The surface covered by this binder is a mostly nonpolar patch of β-strands, bordered by loops and by one acidic residue on a helix. It belongs to the target, a DUF3168 domain-containing protein from Actinomyces sp. The structures and binding effects described here are plausible, but all of them were computed and none was measured.

Target sequence: MNAITQTRKLVQSRLREAELRAVDYEPDRLSTPQVVIGAGSPYLQQGETFSTDTLNLRLVCIAQNGPDYQVQRDIDEMIIKVTDVLAGIPQVQTYQVNAPMTLVAENFTAPAVEITTTITIERT

The starting binder was a minibinder of 88 residues, a short strand followed by helices.

Starting binder sequence: SFFGNPPGGLLMLSRRQEEAVYEVWEEFKDKDLDLEKIIKAFKDKLGEESASSIVKALREMESKEEIRDFLKLVADRYKEDEEYRALQ

The two are predicted to dock like this:
């Protein structure tokens, strides 16, 4: 298993340990609430040393539809939970929470927030 | 299955982008959906940079039916949200 896949699975497993529904790849059907682990942009960058790279992940945190006040609360709760998980992973350098937006899929819309994170990976 | 966009696969729209979809839907809902005219309308309303994710999603759609479904889905949500806010 390569270092990129290992890192994505680590993040997924830590989110699941925090009782978040987390998927590592584009799901065929979206459930809510859910965290989708995607590739950041740029996805992979050369690290500061010859033995490391920087992996950027895009965590799309999808909340359940509902009244605005409940959605705001639910989004904020997801932000805290996800960022707490990331803060507990030693390889995570930084994370950033972008403004809440609307997720659009083929037959579905939902409130969502993107959390991007930068993670050090080892080349082996 | 998620309007195939950049790695990560999920289209995220700001409120301004949703409003633009609503406006384009109102302009085109009773017309033959010409992809290039719709793309031009988005670029005119949002500018090239803000329109780019929508344009990419539109170009990956396989049919006029998919384009119509996308525009209507987002426009209906925007209209519903605006009606709710008006009641507050």
């Amino acid at each position: 298993m390569n270092a990129i896949t290992q890192t994505r699975k680590l993040v997924q497993s830590r989110l699941r340990e925090a009782e978040l529904r987390a998927v590592d790849y584009e799901p065929d059907r979206l459930s809510t609430p859910q965290v989708v682990i995607g590739a950041g942009s740029p996805y992979l960058q050369q690290g500061e040393t010859f033995s490391t790279d920087t992996l950027n992940l895009r965590l799309v945190c999808i909340a359940q539809n509902g009244p605005d006040y409940q959605v705001q609360r639910d989004i904020d709760e997801m932000i805290i939970k996800v960022t707490d998980v990331l803060a507990g992973i030693p390889q995570v350098q930084t994370y950033q929470v972008n403004a809440p937006m609307t997720l659009v899929a083929e037959n579905f819309t939902a409130p969502a927030v993107e959390i991007t994170t930068t993670i050090t990976i080892e080349r082996t | 299955s998620f309007f195939g966009n950049p790695p990560g696969g999920l289209l995220m729209l700001s409120r301004r982008q949703e409003e633009a979809v609503y406006e384009v839907w109102e302009e085109f809902k009773d017309k033959d959906l010409d992809l290039e005219k719709i793309i031009k309308a988005f670029k005119d309303k949002l500018g090239e940079e803000s329109a780019s994710s929508i344009v990419k999603a539109l170009r990956e759609m396989e049919s006029k039916e998919e384009i119509r479904d996308f525009l209507k889905l987002v426009a209906d949500r925007y209209k519903e949200d605006e009606e709710y806010r008006a009641l507050q």

In the starting model, the binder's strand lay alongside a strand of the target. The backbones of binder residues L11 and L13 hydrogen-bonded with the backbones of the target's V104 and T102. Binder residues L10 and M12 reached nonpolar target residues such as V60 and L103. From the binder's last helix, F70, L73, V74 and R77 covered the target's V104, N107, T109 and neighboring residues, while R85 formed a salt bridge with the target's D68. Each trial below altered the best design so far, called the running best, and a change was carried forward only if it was predicted to bind better.

Trial 1 made the change E18R in the binder's first helix. The old glutamate lay against the target's T102 and hydrogen-bonded to it. With arginine there, the modelled interaction got weaker, and the running best stayed as it was. R18 kept no lasting contact with the target, and the whole pose shifted. Elsewhere, binder residue F2 lost its contact with the target's A105, and binder residue R77 lost its hydrogen bond to N65 and its contact with T102. Arginine's larger, oppositely charged side chain probably fit poorly beside T102.

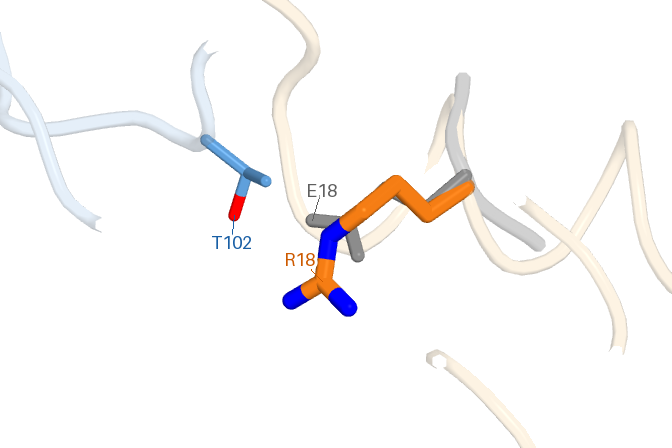
E18R on the binder, with the old side chain in gray, the new one in orange and the target's T102 in blue. Throughout, dashed lines are the polar contacts of just the one model drawn; some don't hold up in repeat predictions, and the text doesn't count them.

Trial 2 turned to the binder's last helix with the change Y84R. Y84 sat at the edge of the interface, making only slight contact with the target's P67 and D68. Predicted affinity increased, and Y84R was carried forward in the new running best. R84 formed a salt bridge with the target's D68, which binder residue R85 already engaged. The likely reason is charge: a positive side chain suits an acidic residue better than a neutral ring does.

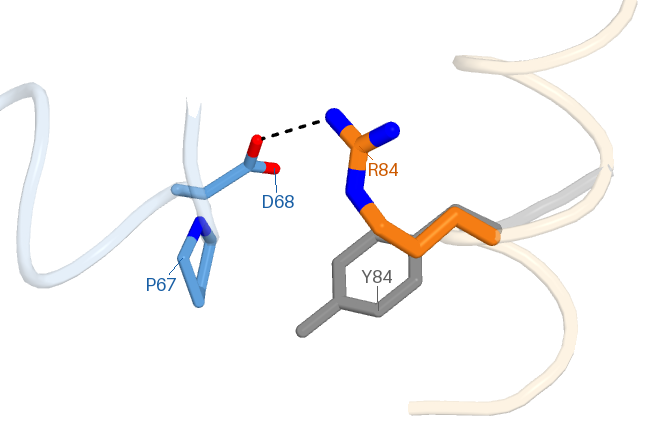
Y84R on the binder, beside the target's P67 and D68.

Trial 3 made the change N5P in the loop near the start of the binder. N5 had no lasting contact with the target. Predicted binding was about the same, so the running best did not change. P5 came only lightly against the target's A39. With so little contact before or after, this position probably had little influence on binding.

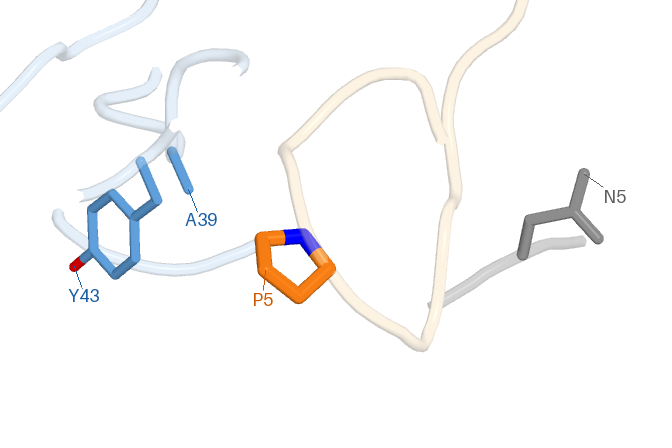
N5P on the binder, with the old binder laid onto the new pose, near the target's A39 and Y43.

Trial 4 combined two changes, L11F in the binder's strand and R85Q in its last helix. L11 paired backbone to backbone with the target's V104 and also rested its side chain there, while R85 held a salt bridge with the target's D68. Together the changes were predicted to bind worse, and neither was kept. F11 preserved both the backbone pairing and the contact with V104. Q85 had only a slight contact with D68, since a neutral side chain cannot form a salt bridge. That loss may have contributed, but the trial could not separate the two effects.

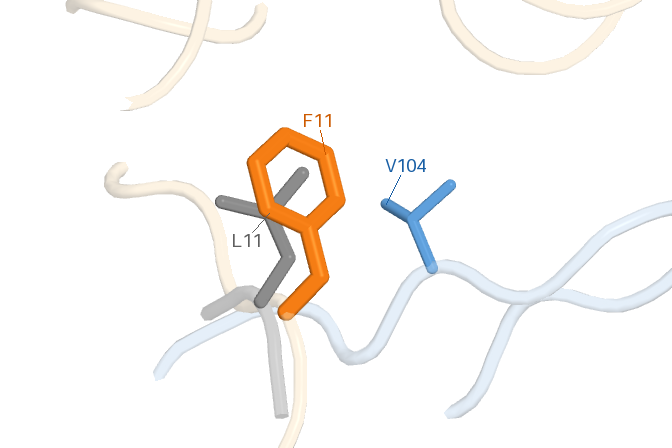
L11F on the binder, against the target's V104.

Trial 5 placed an acid in the middle of the binder's last helix with the change L73D. L73 lay against the target's N107 and T109. Predicted affinity decreased by a large margin, and the running best was retained. D73 made only faint contact with N107. Nearby, binder residue F70 lost the target's V104, and binder residue R77 lost A110. A short, charged side chain probably could not replace the nonpolar bulk of leucine.

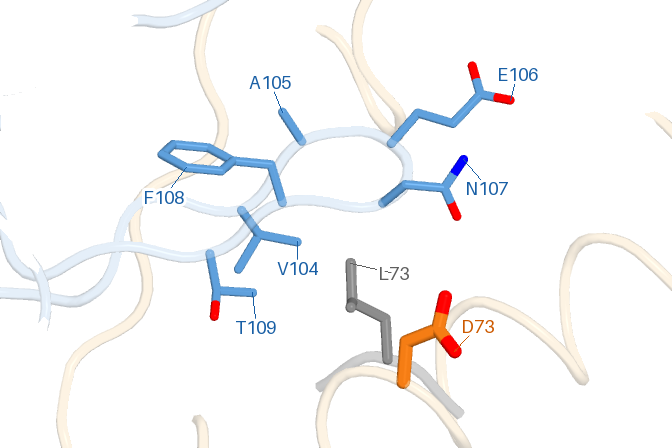
L73D on the binder, facing the target's V104, A105, E106, N107, F108 and T109.

Trial 6 made the change R77M, one helical turn further along. R77 hydrogen-bonded to the target's N65 and T109, including the backbone of T109, and its side chain also lay against T102, T109 and A110. With methionine, predicted binding was weaker, so arginine stayed. M77 touched only T102, although binder residue L10 gained a contact with the target's P27. Methionine has length but no polar group suited to replacing those hydrogen bonds, which probably explains the loss.

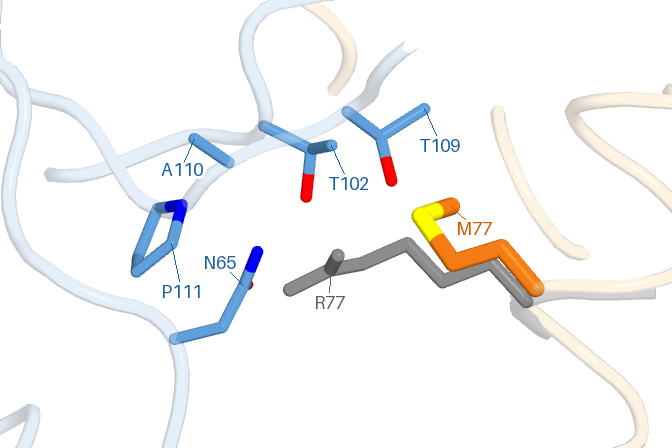
R77M on the binder, among the target's N65, T102, T109, A110 and P111.

Trial 7 paired two neighboring changes, L10F and L11I. L10 touched the target's V36, V60 and L103, and its backbone hydrogen-bonded to R58. L11 paired with the target's V104 through its backbone and touched it with its side chain. The double change was predicted to bind better, and both replacements entered the running best. F10 gave up V36 and the hydrogen bond to R58 but reached the target's P27 and A105 while keeping V60 and L103. I11 kept all of the old contacts with V104. The broader nonpolar contact of F10 is a plausible reason, though the two changes were not tested apart.

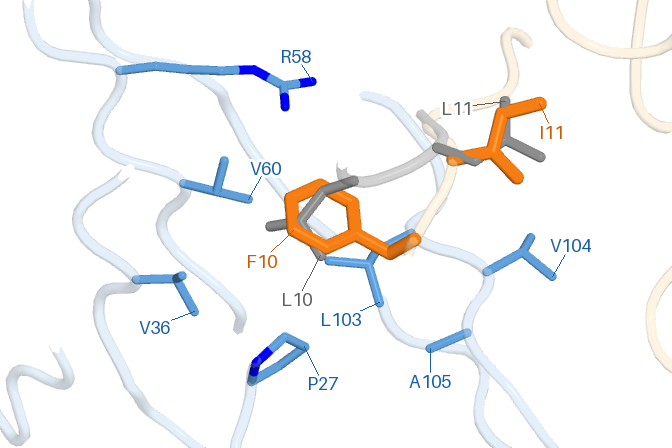
L10F and L11I on the binder, over the target's P27, V36, R58, V60, L103, V104 and A105.

Trial 8 returned to position 84 with the change R84F. The arginine there formed a salt bridge with the target's D68. Phenylalanine made the modelled interaction weaker, and R84 was kept. F84 lay against the target's P67 and no longer engaged D68. Contact with a proline probably did not make up for the lost pairing of opposite charges.

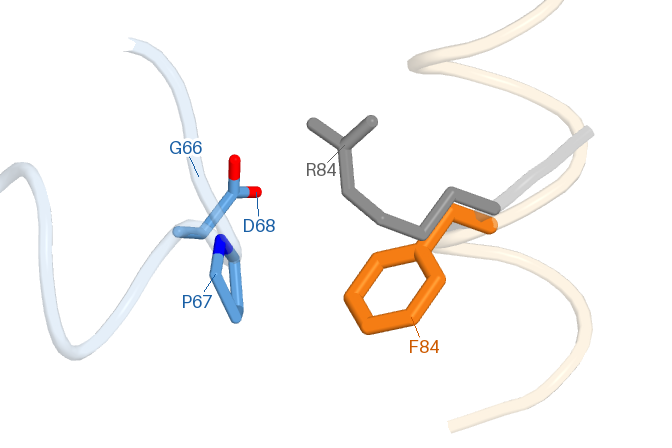
R84F on the binder, near the target's G66, P67 and D68.

Trial 9 made the change R77Q. R77 still had its hydrogen bonds to the target's N65 and T109, along with contacts to T102, T109 and A110. Predicted affinity decreased, and the running best stayed put. Q77 was left with a slight contact to T109 and none of the hydrogen bonds. Glutamine is polar but shorter than arginine, so it may simply have had too little reach.

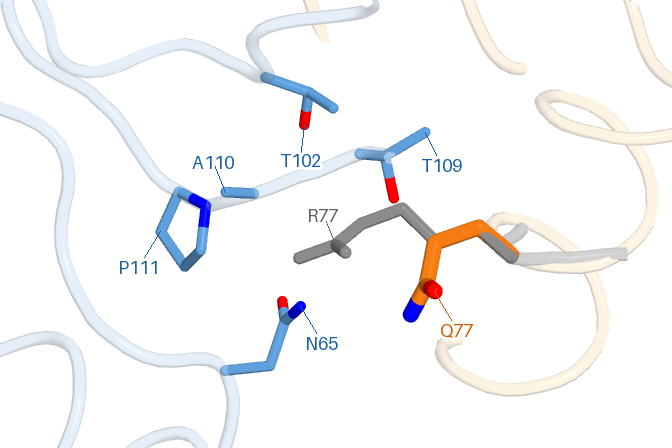
R77Q on the binder, among the target's N65, T102, T109, A110 and P111.

Trial 10 trimmed a side chain with the change L73A. L73 still rested on the target's N107 and T109. The design was predicted to bind far worse, and leucine was retained. A73 had no lasting contact with the target. Because alanine is nonpolar but small, the result suggests that the size of L73 mattered, beyond any harm done by the charge in L73D.

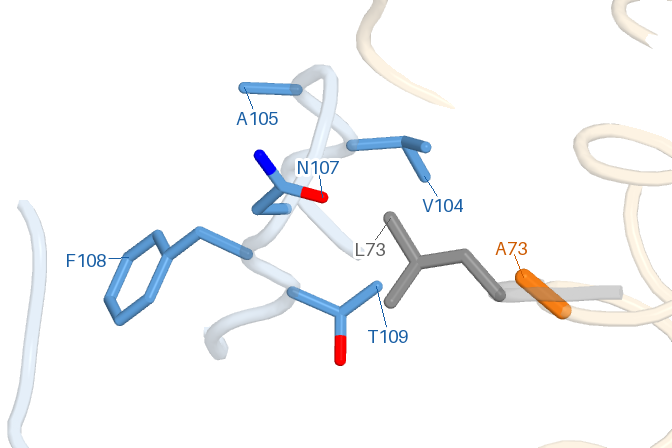
L73A on the binder, facing the target's V104, A105, N107, F108 and T109.

Trial 11 moved to the binder's strand with the change L13D. L13 paired backbone to backbone with the target's T102, and its side chain lay against V104. Predicted binding was much weaker, so the change was dropped. The model no longer placed the binder reliably, which means the new contacts cannot be read with any confidence. An acidic side chain facing nonpolar V104 was probably a poor match.

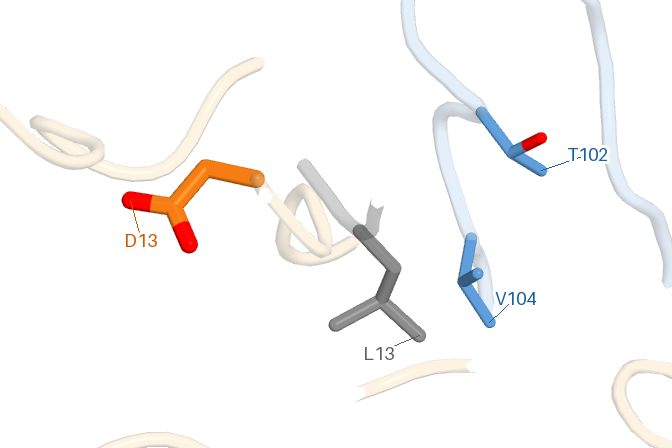
L13D on the binder, next to the target's T102 and V104.

Trial 12 tested the change F10V. F10 touched the target's P27, V60, L103 and A105. The modelled interaction got weaker with valine, and F10 remained. V10 still met L103 and A105 but lost P27 and V60. Binder residue F3 gained a contact with V60, and binder residue R85 a closer contact with D68, yet neither gain was enough to offset the change. Valine is much smaller than phenylalanine and probably covered too little of this nonpolar patch.

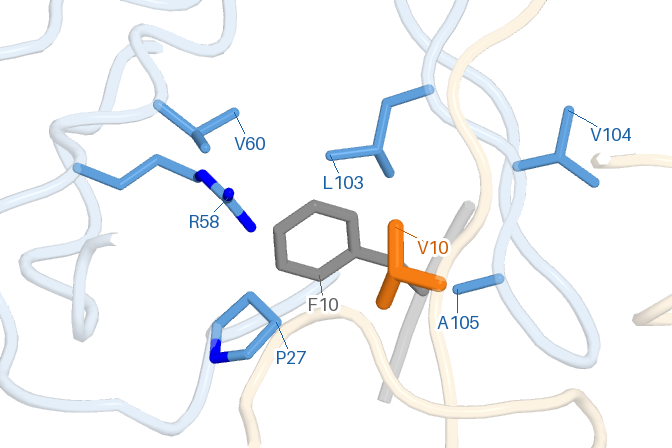
F10V on the binder, over the target's P27, R58, V60, L103, V104 and A105.

Trial 13 made the change R77T. R77 had the same hydrogen bonds to the target's N65 and T109 as before, and the same contacts with T102, T109 and A110. This time predicted affinity was essentially unchanged, and the running best was left alone. T77 gave up N65, T102 and A110, but it still touched T109 and hydrogen-bonded to it. Keeping that one polar link may be why threonine held up where methionine and glutamine did not.

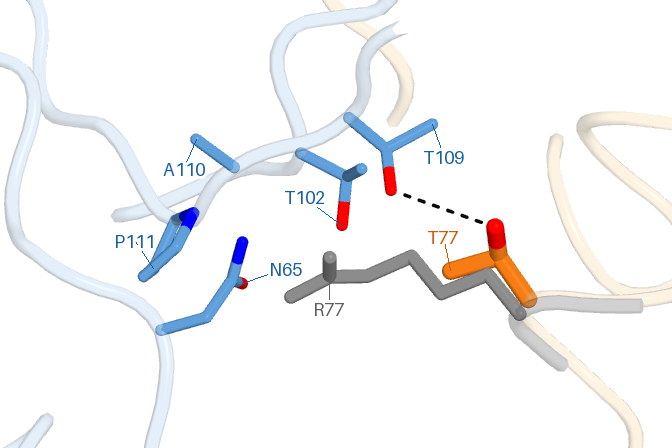
R77T on the binder, among the target's N65, T102, T109, A110 and P111.

Trial 14 made the change L13F. L13 paired with the backbone of the target's T102 and rested against V104. Predicted binding was far weaker, and L13 was kept. F13 retained both the backbone pairing and the contact with V104, but the pose shifted around it. Binder residue F10 exchanged the target's P27 for E26 and V36, and binder residue I11 lost its side-chain contact with V104. The extra bulk of the ring probably forced this rearrangement.

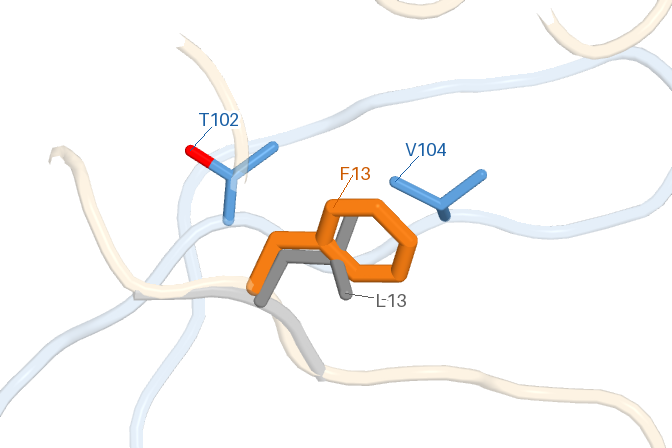
L13F on the binder, next to the target's T102 and V104.

Trial 15 made the change F3Y in the binder's opening loop. F3 had only light contact with the target's V104 and A105. Predicted binding was about equal, and phenylalanine stayed. Y3 had no lasting contact with the target. Since the original contact was already slight, little was probably at stake here.

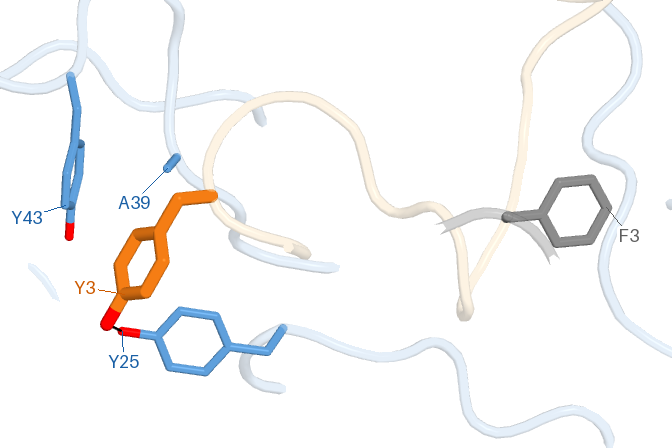
F3Y on the binder, with the old binder laid onto the new pose, near the target's Y25, A39 and Y43.

Trial 16 came back to position 18 with the change E18L. E18 still hydrogen-bonded to the target's T102 and lay against it. Leucine was predicted to bind better, and E18L joined the running best. L18 lost the hydrogen bond but kept the contact with T102. Elsewhere, binder residue F3 gained the target's E106 and binder residue Q88 gained D68, while binder residue R77 lost its contacts with T102 and A110. A nonpolar side chain may suit this spot better than a charged one of either sign.

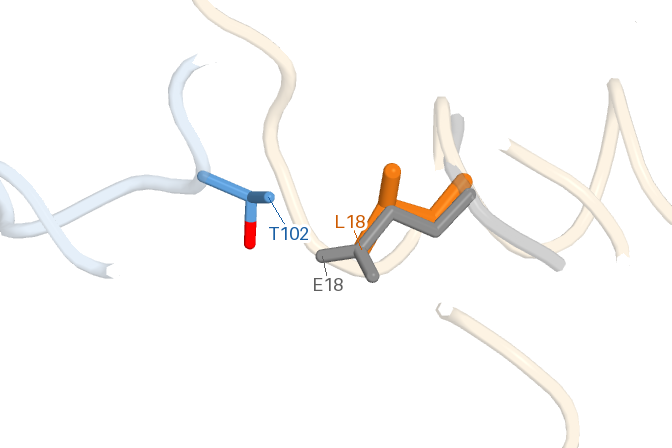
E18L on the binder, beside the target's T102.

Trial 17 made the change S14N, just after the binder's strand. S14 had a slight contact with the target's M101. Predicted affinity stayed about level, and serine was kept. N14 touched M101 just as lightly. One small polar side chain had replaced another, and the contacts offered no reason to expect a difference.

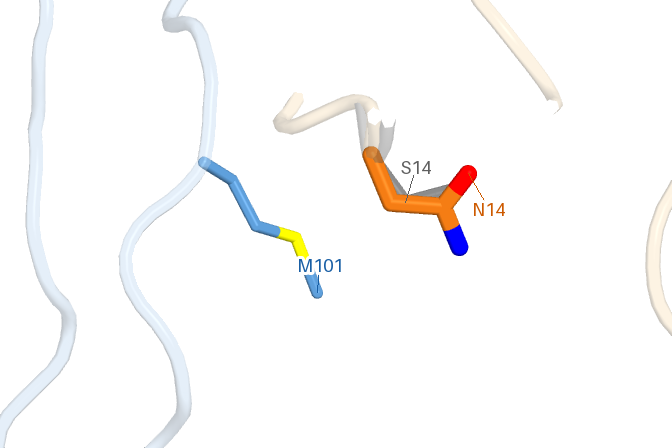
S14N on the binder, near the target's M101.

Trial 18 made the change R77K. In the running best, R77 hydrogen-bonded to the target's N65 and T109, again including the backbone of T109, and lay against T109. Lysine was predicted to bind worse, so R77 remained. K77 still touched T109 but formed none of the hydrogen bonds, and binder residue Q88 lost its contact with the target's D68. Lysine carries the same positive charge, so charge alone probably did not account for arginine's value.

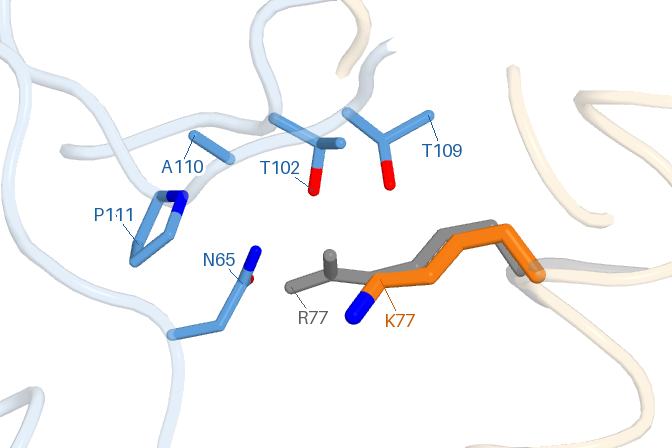
R77K on the binder, among the target's N65, T102, T109, A110 and P111.

The overall best was therefore the running best set in trial 16, which carried Y84R, L10F, L11I and E18L. Its predicted binding was far stronger than that of the starting design, and its interface was modelled with confidence.

Final binder sequence: SFFGNPPGGFIMLSRRQLEAVYEVWEEFKDKDLDLEKIIKAFKDKLGEESASSIVKALREMESKEEIRDFLKLVADRYKEDEERRALQ

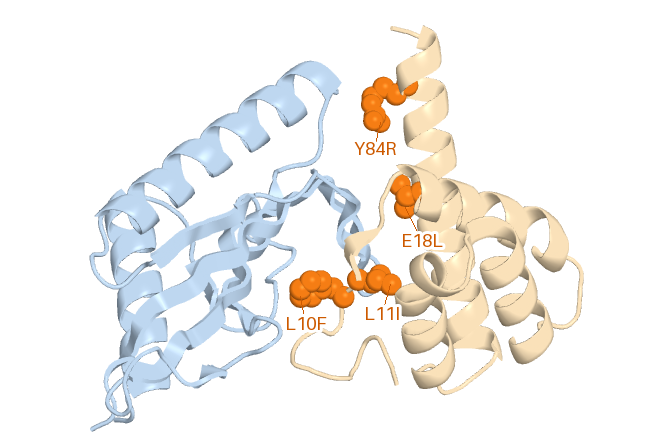
The whole final complex, with the target in pale blue, the binder in pale orange and the side chains that differ from the start as orange spheres.

What this target wanted, according to the predictions, was a nonpolar core with well-placed polar contacts around it. The binder's strand supplied much of that core. At position 13 they favored leucine against the target's V104, with both an acid and a larger ring costing a great deal. At position 10 they favored a large aromatic side chain over the target's P27, V60, L103 and A105. Valine there was worse, although the gain from phenylalanine arrived together with L11I and cannot be assigned to it alone. At position 11, leucine and isoleucine made the same contacts with V104, and the separate effect of each change there remained unknown.

On the helices, position 73 needed the nonpolar bulk of leucine against the target's N107 and T109, since aspartate and alanine both failed badly in the predictions. Position 18, facing T102, favored leucine over glutamate, and glutamate over arginine. Position 77 favored a side chain able to hydrogen-bond to T109. Arginine did so, threonine did so and scored about even, and methionine, glutamine and lysine lost that bond and were predicted to be worse. Position 84 favored arginine, whose charge paired with the target's D68, over tyrosine or phenylalanine. R85 made the same kind of pairing, but its importance was tested only alongside L11F and so stayed uncertain.

The predictions advised against placing an acid against the nonpolar strand surface, shrinking the side chains at positions 10 and 73, or adding bulk at position 13. Single changes at positions 3, 5 and 14, where contact was slight or absent, made little predicted difference.